Mutational Analysis of a Designed Minibinder against YALI0B09317p

The target was YALI0B09317p, a protein from Saccharomycetales, and the binder was a minibinder of 64 residues. The site posed a mixed chemical problem. One of its helices offered nonpolar Leu59 and Leu63 beside basic Lys60, Arg62 and Lys64, with Gln70, Ile73 and Asp74 nearby. Around Trp106 to Asp112, strand and loop residues offered polar groups and exposed backbone, and a further patch was formed by Ala30, Ala31, Tyr57 and Pro79. A binder therefore had to satisfy charge, hydrogen bonding and nonpolar surface together. All structures and binding effects described here were inferred by computation; none was observed in experiment.

Target sequence: MFISERVQLLLDEISALLTEKGHTLAVSEAACGGLISSYLVAIPGASKYFTGGTLVYSLKSRLKLSGWSQTDIDQYTGPSESVALRLARNLKIELGSTYALSETGWAGPTGDAVGTGFVAVVGPSGSKSMTFSTGSNDRAQNMEEFAFRALQFLLDQLK

Starting design: NEMEYLRSQAKEIIRTKKALKAEANGGDLDADEQYPLVDSEELDEEVAAMSDEEVVKFVRRFMV

Computed backbone of the complex, before any changes:
Amino acid sequence: MFISERVQLLLDEISALLTEKGHTLAVSEAACGGLISSYLVAIPGASKYFTGGTLVYSLKSRLKLSGWSQTDIDQYTGPSESVALRLARNLKIELGSTYALSETGWAGPTGDAVGTGFVAVVGPSGSKSMTFSTGSNDRAQNMEEFAFRALQFLLDQLK
Amino acid sequence: NEMEYLRSQAKEIIRTKKALKAEANGGDLDADEQYPLVDSEELDEEVAAMSDEEVVKFVRRFMV
Repeated sequence: MFISERVQLLLDEISALLTEKGHTLAVSEAACGGLISSYLVAIPGASKYFTGGTLVYSLKSRLKLSGWSQTDIDQYTGPSESVALRLARNLKIELGSTYALSETGWAGPTGDAVGTGFVAVVGPSGSKSMTFSTGSNDRAQNMEEFAFRALQFLLDQLK
Repeated sequence: NEMEYLRSQAKEIIRTKKALKAEANGGDLDADEQYPLVDSEELDEEVAAMSDEEVVKFVRRFMV
């Protein structure tokens, strides 16, 4: 099933809140591979709130698509909350959305802390970020859980 | 062996970062400048200065 019941509930609430307030959203994805964006556009009427986004998997894609500087490249040491914040901030500036949501982490089965994800939301009142662990080494399960946790975190910021 | 593999991975990561850093600084790599941007002996020395534990940690942070 493409959209689980728990994800559908989040999407219904997120889309309703954004549409009601006339707010827009952009999404920067890494480990999720595009799942967050796919979920958001699957809701009919997504053009009312979804500006667009990036899938920035490699460091090169961040240089080319996310406005990363020489300093950002030099300082990069893998997924982190600071990386998530930079991705979200740069995307919000570039697309002019009301909110930007970003995600990065180690989906596994290899990595420094497999199952650890980092998400950030940048909005009108500032920025918030979160680190979480799924407790799993399964790459596909981690990608899905990262997407769920990112959307849940976004909803928490929208309320 | 496994450590030789991990050290070669660390070298490749460092080389890629240095190349992208140069590109970010407006470096233009035309045909005449496509040969190595980073001294391979300098890379070997940099990786050799890392302990086995440092190499493992470094490589694992970049494995996504």

The starting design was modelled with its first helix along the target's Leu59 to Asp74 region, and with its fourth helix and C-terminal tail against the loops. Each mutant below was compared with the best design so far.

1. The first mutant combined Glu23Leu, in helix 1, with Arg61Lys, in helix 4. Its predicted binding was reduced, and the starting design was kept. Glu23 had paired in a salt bridge with the target's Lys64 and touched Leu63. Arg61 had formed a salt bridge with Asp112, a side-chain hydrogen bond to the backbone of Thr77 and a backbone hydrogen bond to Trp106. Neither new residue was placed reliably. Leucine cannot replace the charge of glutamate beside Lys64, which may have contributed, but the two effects were not separated.

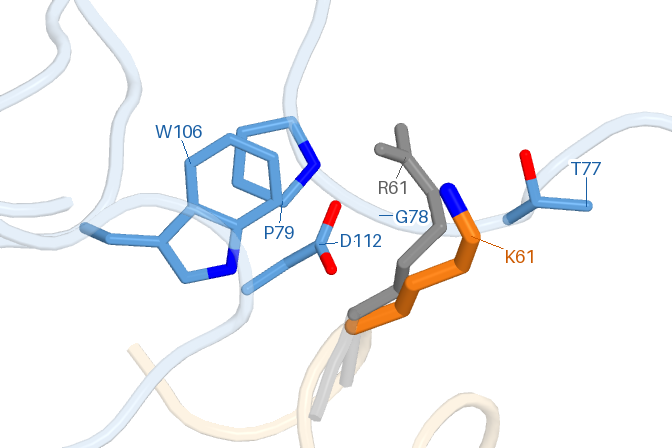
Close-up of Arg61Lys, with the old side chain in gray, the new one in orange and target residues Thr77, Gly78, Pro79, Trp106 and Asp112 in blue. Only one of the repeated predictions is pictured each time, with dashes for its possible hydrogen bonds; the text follows the consensus of the predictions, so the two can differ.

2. Lys17His, in helix 1, and Val64His, at the C-terminal end, were introduced together. This mutant was a poorer predicted binder and was not carried forward. The side chain of Lys17 had hydrogen-bonded to the backbone of Asp74 and Tyr76. Val64 had touched Tyr57 and Pro79, while its backbone hydrogen-bonded to Tyr57 and Arg139. The model gave no dependable position for either histidine. Polar histidine was probably less suited than valine to the nonpolar contacts of the tail, although the mutant did not isolate that effect.

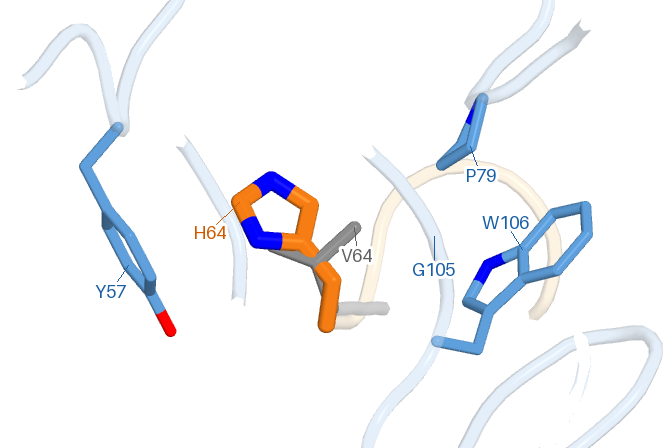
Close-up of Val64His with target residues Tyr57, Pro79, Gly105 and Trp106.

3. The next mutant carried Arg61Thr and Val64Leu. Predicted binding was essentially unchanged, so the starting design remained the best design so far. Thr61 kept the side-chain hydrogen bond to the backbone of Thr77 and the backbone hydrogen bond to Trp106, but lost the salt bridge with Asp112. Leu64 touched Ala30, Ala31 and Arg62 as well as Tyr57 and Pro79, and exchanged its earlier backbone hydrogen bonds for one with the backbone of Ala107. The wider nonpolar contact may have offset the lost charge pairing.

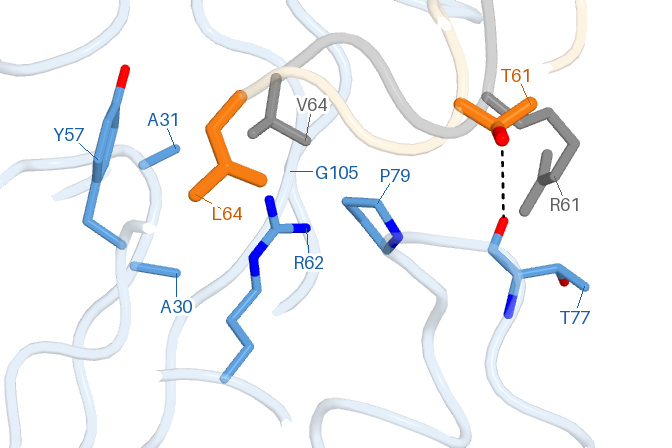
Close-up of Val64Leu and Arg61Thr with target residues Ala30, Ala31, Tyr57, Arg62, Thr77, Pro79 and Gly105.

4. Leu20Phe, in helix 1, was tested alone. It was computed to be favorable and became the best design so far. Leu20 had lain against the target's Leu59 and Lys60, whereas Phe20 lay against Lys60, Leu63 and Lys64. The larger aromatic side chain probably covered this mixed helical surface better.

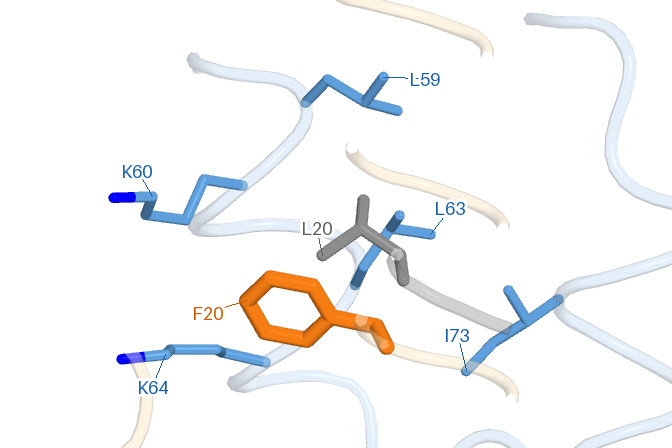
Close-up of Leu20Phe with target residues Leu59, Lys60, Leu63, Lys64 and Ile73.

5. Lys17Ile was paired with Asp28Ser, in a loop. The pair was computed to be unfavorable and was set aside. Lys17 had touched Ile73, and its side chain had hydrogen-bonded to the backbone of Asp74 and Tyr76; Asp28 had no lasting contact with the target. Neither replacement was positioned with confidence. Isoleucine cannot make the side-chain hydrogen bonds of lysine, and its modest nonpolar surface may not have compensated.

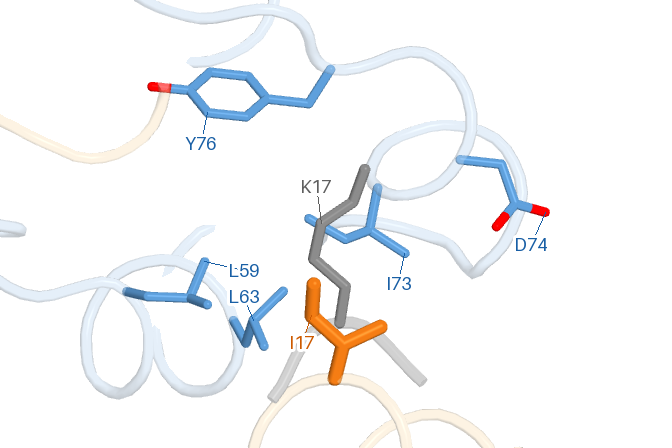
Close-up of Lys17Ile with target residues Leu59, Leu63, Ile73, Asp74 and Tyr76.

6. Arg60Lys, in helix 4, was combined with Val64Ile. Predicted binding was improved, and both mutations were carried forward. The binder's Lys60 reproduced the contacts of Arg60: backbone hydrogen bonds to Trp106 and Asp112, and contact with Gly111. Ile64 kept Ala30, Ala31 and the backbone hydrogen bond to Arg139, and added Tyr57, Arg62, Pro79 and Gly105. Nearby, the binder's Phe62 gained a backbone hydrogen bond to the target's Arg62, while Met63 lost its hydrogen bond to Trp106 and its contact with Gly111. The extra nonpolar surface of isoleucine is a plausible source of the gain, though the mutations were tested only together.

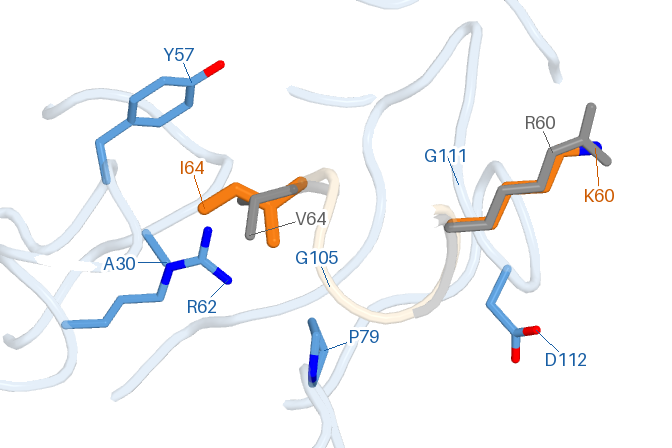
Close-up of Val64Ile and Arg60Lys with target residues Ala30, Tyr57, Arg62, Pro79, Gly105, Gly111 and Asp112.

7. Phe62Glu, in helix 4, and Ile64Trp formed the next mutant. It was a far poorer predicted binder, and the best design so far stood. Phe62 had touched the target's Leu59, Tyr76 and Thr77, and Ile64 had filled the patch from Ala30 to Gly105. Neither new side chain settled into a trustworthy position. A charged glutamate was probably a poor substitute for phenylalanine in these contacts; the share due to tryptophan is unknown.

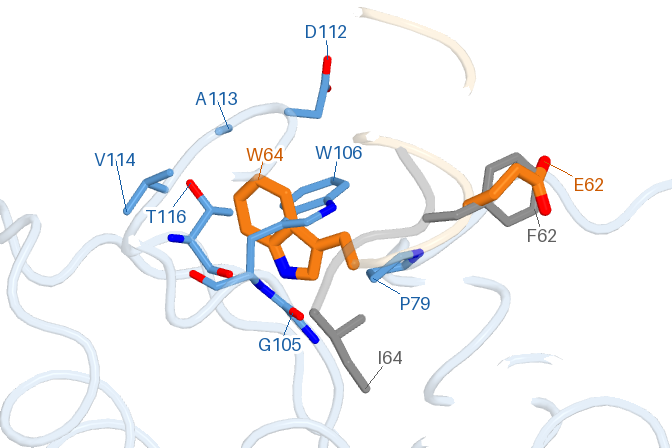
Close-up of Ile64Trp and Phe62Glu, laid onto the earlier design's pose, with target residues Pro79, Gly105, Trp106, Asp112, Ala113, Val114 and Thr116.

8. This mutant joined Lys17Phe to Asp30Thr, in a loop. It was a better predicted binder and became the best design so far. Phe17 gave up the side-chain hydrogen bonds of lysine to the backbone of Asp74 and Tyr76, and instead touched Leu59, Leu63, Ile73 and Tyr76. Residue 30 had no steady contact before or after, and Phe62 gained contact with Gly78. An aromatic side chain suits such largely nonpolar surroundings, which may explain the gain, but Asp30Thr was not tested separately.

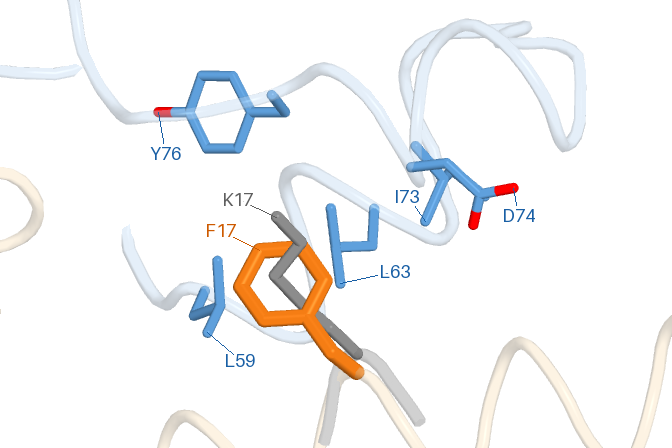
Close-up of Lys17Phe with target residues Leu59, Leu63, Ile73, Asp74 and Tyr76.

9. Ala24Leu, in helix 1, was tested with Met63Glu, in the C-terminal tail. Predicted binding was reduced, and neither mutation was kept. Ala24 had rested against Gln70, while Leu24 made only marginal contact with Gln70 and Ile73. Glu63 replaced the contact of methionine with Thr110 by a hydrogen bond to the same residue. The larger leucine may have fitted poorly beside Gln70, but this mutant alone could not show which mutation mattered.

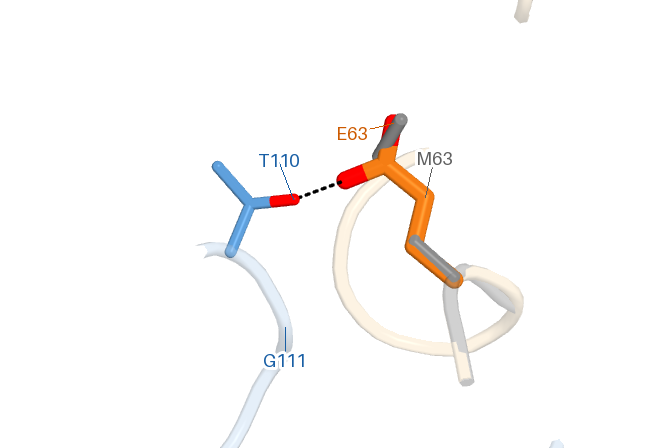
Close-up of Met63Glu with target residues Thr110 and Gly111.

10. Met63Glu was then tested alone. Predicted binding was about the same, and the best design so far was retained. Glu63 again exchanged contact with Thr110 for a hydrogen bond, and Lys21 lost its salt bridge with Asp74. The polar interaction may have roughly balanced what was lost. By comparison, the reduction in the preceding mutant probably came mostly from Ala24Leu.

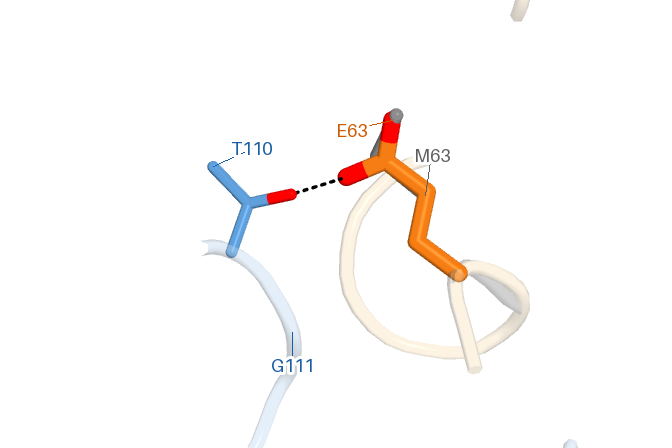
Close-up of Met63Glu, tested alone, with target residues Thr110 and Gly111.

11. Thr16Trp and Phe17Leu, neighbors in helix 1, were combined. The mutant was computed to be strongly unfavorable and was rejected. Trp16 touched Lys60 where Thr16 had touched Leu59, and Leu17 kept only Leu63 from the wider set held by Phe17. Phe62 also lost Gly78. New contacts from Lys21 to Asp74, Asn25 to Gln70 and Met63 to Trp106 evidently did not compensate. The smaller side chain at position 17 may have been partly responsible.

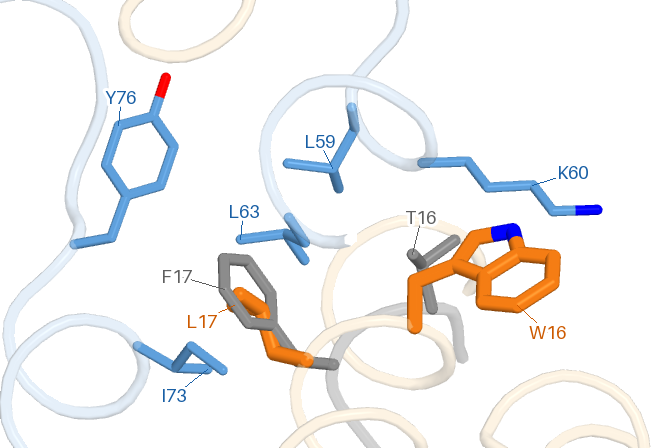
Close-up of Phe17Leu and Thr16Trp with target residues Leu59, Lys60, Leu63, Ile73 and Tyr76.

12. Glu23Ala was paired with Pro36Leu, in helix 2. Predicted binding was improved, and this mutant became the best design so far. By this stage Glu23 no longer held its salt bridge, and neither position had a steady contact with the target before or after mutation. The contacts therefore do not explain the gain, nor can it be assigned to one mutation.

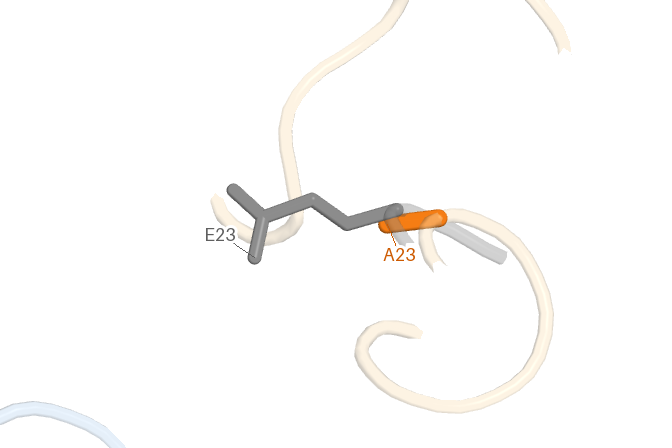
Close-up of Glu23Ala, with no target residue near enough to be drawn.

13. Phe17Asp and Ala24Ile were introduced together in helix 1. The result was a much poorer predicted binder, which was discarded. Phe17 had touched Leu59, Leu63 and Ile73, and Ala24 had touched Gln70; neither replacement had a reliable modelled position. Placing a negative charge among those nonpolar residues was probably costly, though Ala24Ile may have added to the loss.

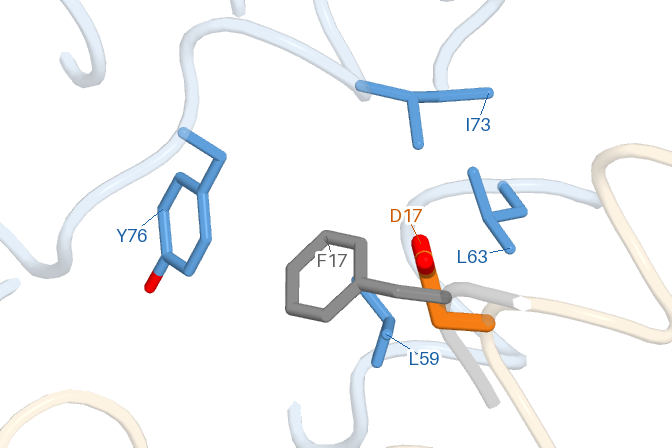
Close-up of Phe17Asp with target residues Leu59, Leu63, Ile73 and Tyr76.

14. Asp32Lys, in helix 2, was a single mutation. Predicted binding was greatly reduced, and Asp32 was retained. Asp32 had formed salt bridges with the target's Lys60 and Lys64, whereas Lys32 made no steady contact. Reversing the charge removed both attractions and probably introduced repulsion.

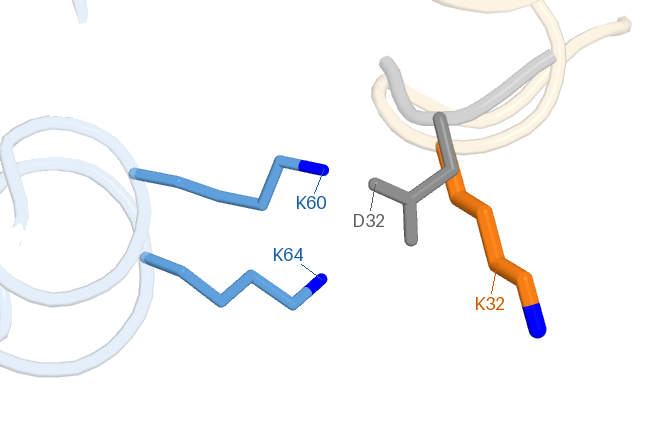
Close-up of Asp32Lys with target residues Lys60 and Lys64.

15. Lys60Asn, in helix 4, was also tested alone. It left predicted binding virtually unchanged, and the best design so far kept Lys60. Asn60 preserved the backbone hydrogen bonds to Trp106 and Asp112 and the contact with Gly111, but lost Thr110. Ile64 gained a backbone hydrogen bond to Tyr57, while Met63 lost Thr110. The side chain probably mattered little here because the backbone made the main interactions.

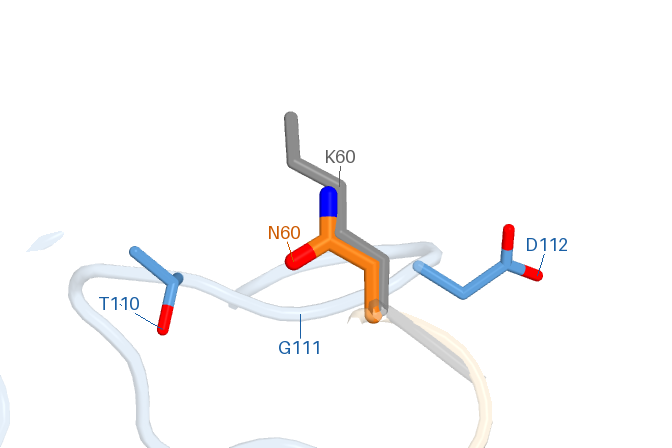
Close-up of Lys60Asn with target residues Thr110, Gly111 and Asp112.

16. Ile64Val was tested by itself. The mutant was a poorer predicted binder, and Ile64 was kept. Val64 still touched Ala30, Ala31 and Tyr57 and kept the backbone hydrogen bond to Arg139, but lost Arg62, Pro79 and Gly105. Met63 gained a backbone hydrogen bond to Trp106. The smaller side chain probably filled the patch less completely.

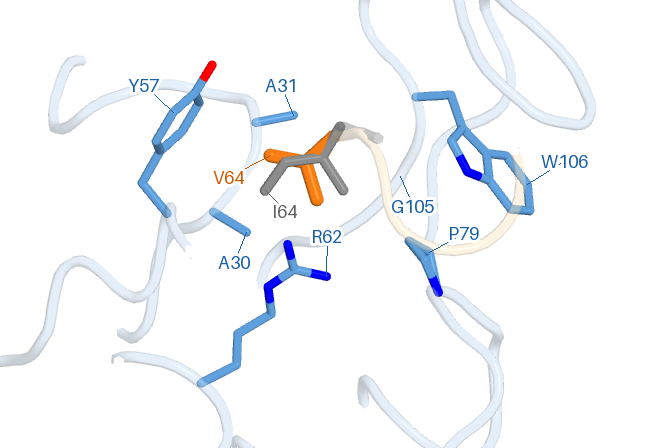
Close-up of Ile64Val with target residues Ala30, Ala31, Tyr57, Arg62, Pro79, Gly105 and Trp106.

The best design overall was therefore the one that had gained Glu23Ala and Pro36Leu. It also carried Lys17Phe, Leu20Phe, Asp30Thr, Arg60Lys and Val64Ile, and was predicted to bind far better than the starting design.

Final design: NEMEYLRSQAKEIIRTFKAFKAAANGGDLTADEQYLLVDSEELDEEVAAMSDEEVVKFVKRFMI

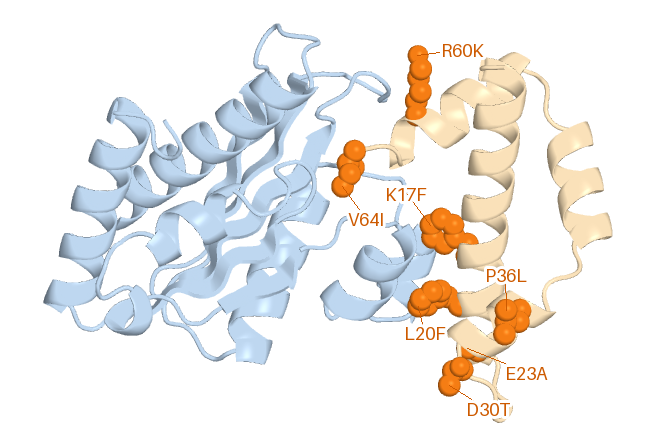
The whole final complex, with the target in pale blue, the binder in pale orange and the side chains that differ from the start as orange spheres.

For this target, the predictions favored a binder with nonpolar side chains at three main positions. Position 20 favored phenylalanine over leucine against the Leu63 and Lys64 surface. Position 17 also appeared to favor phenylalanine, since the mutants with leucine or aspartate there fared much worse, although each carried a second mutation. At position 64, isoleucine was favored over valine beside Ala30, Tyr57 and Pro79; histidine and tryptophan appeared only in mutants that lost predicted binding.

Charge mattered most clearly at position 32, where an acidic residue was favored opposite Lys60 and Lys64, and a basic one was to be avoided. Position 24 seemed to need a small residue such as alanine. Phenylalanine at position 62 looked worth keeping, but its replacement was never tested alone. Positions 60 and 63 tolerated the side-chain changes tested singly, and at position 60 the backbone hydrogen bonds to Trp106 and Asp112 persisted throughout. The preference at position 61 remained unresolved, as did the reason for the gain that came with Glu23Ala and Pro36Leu.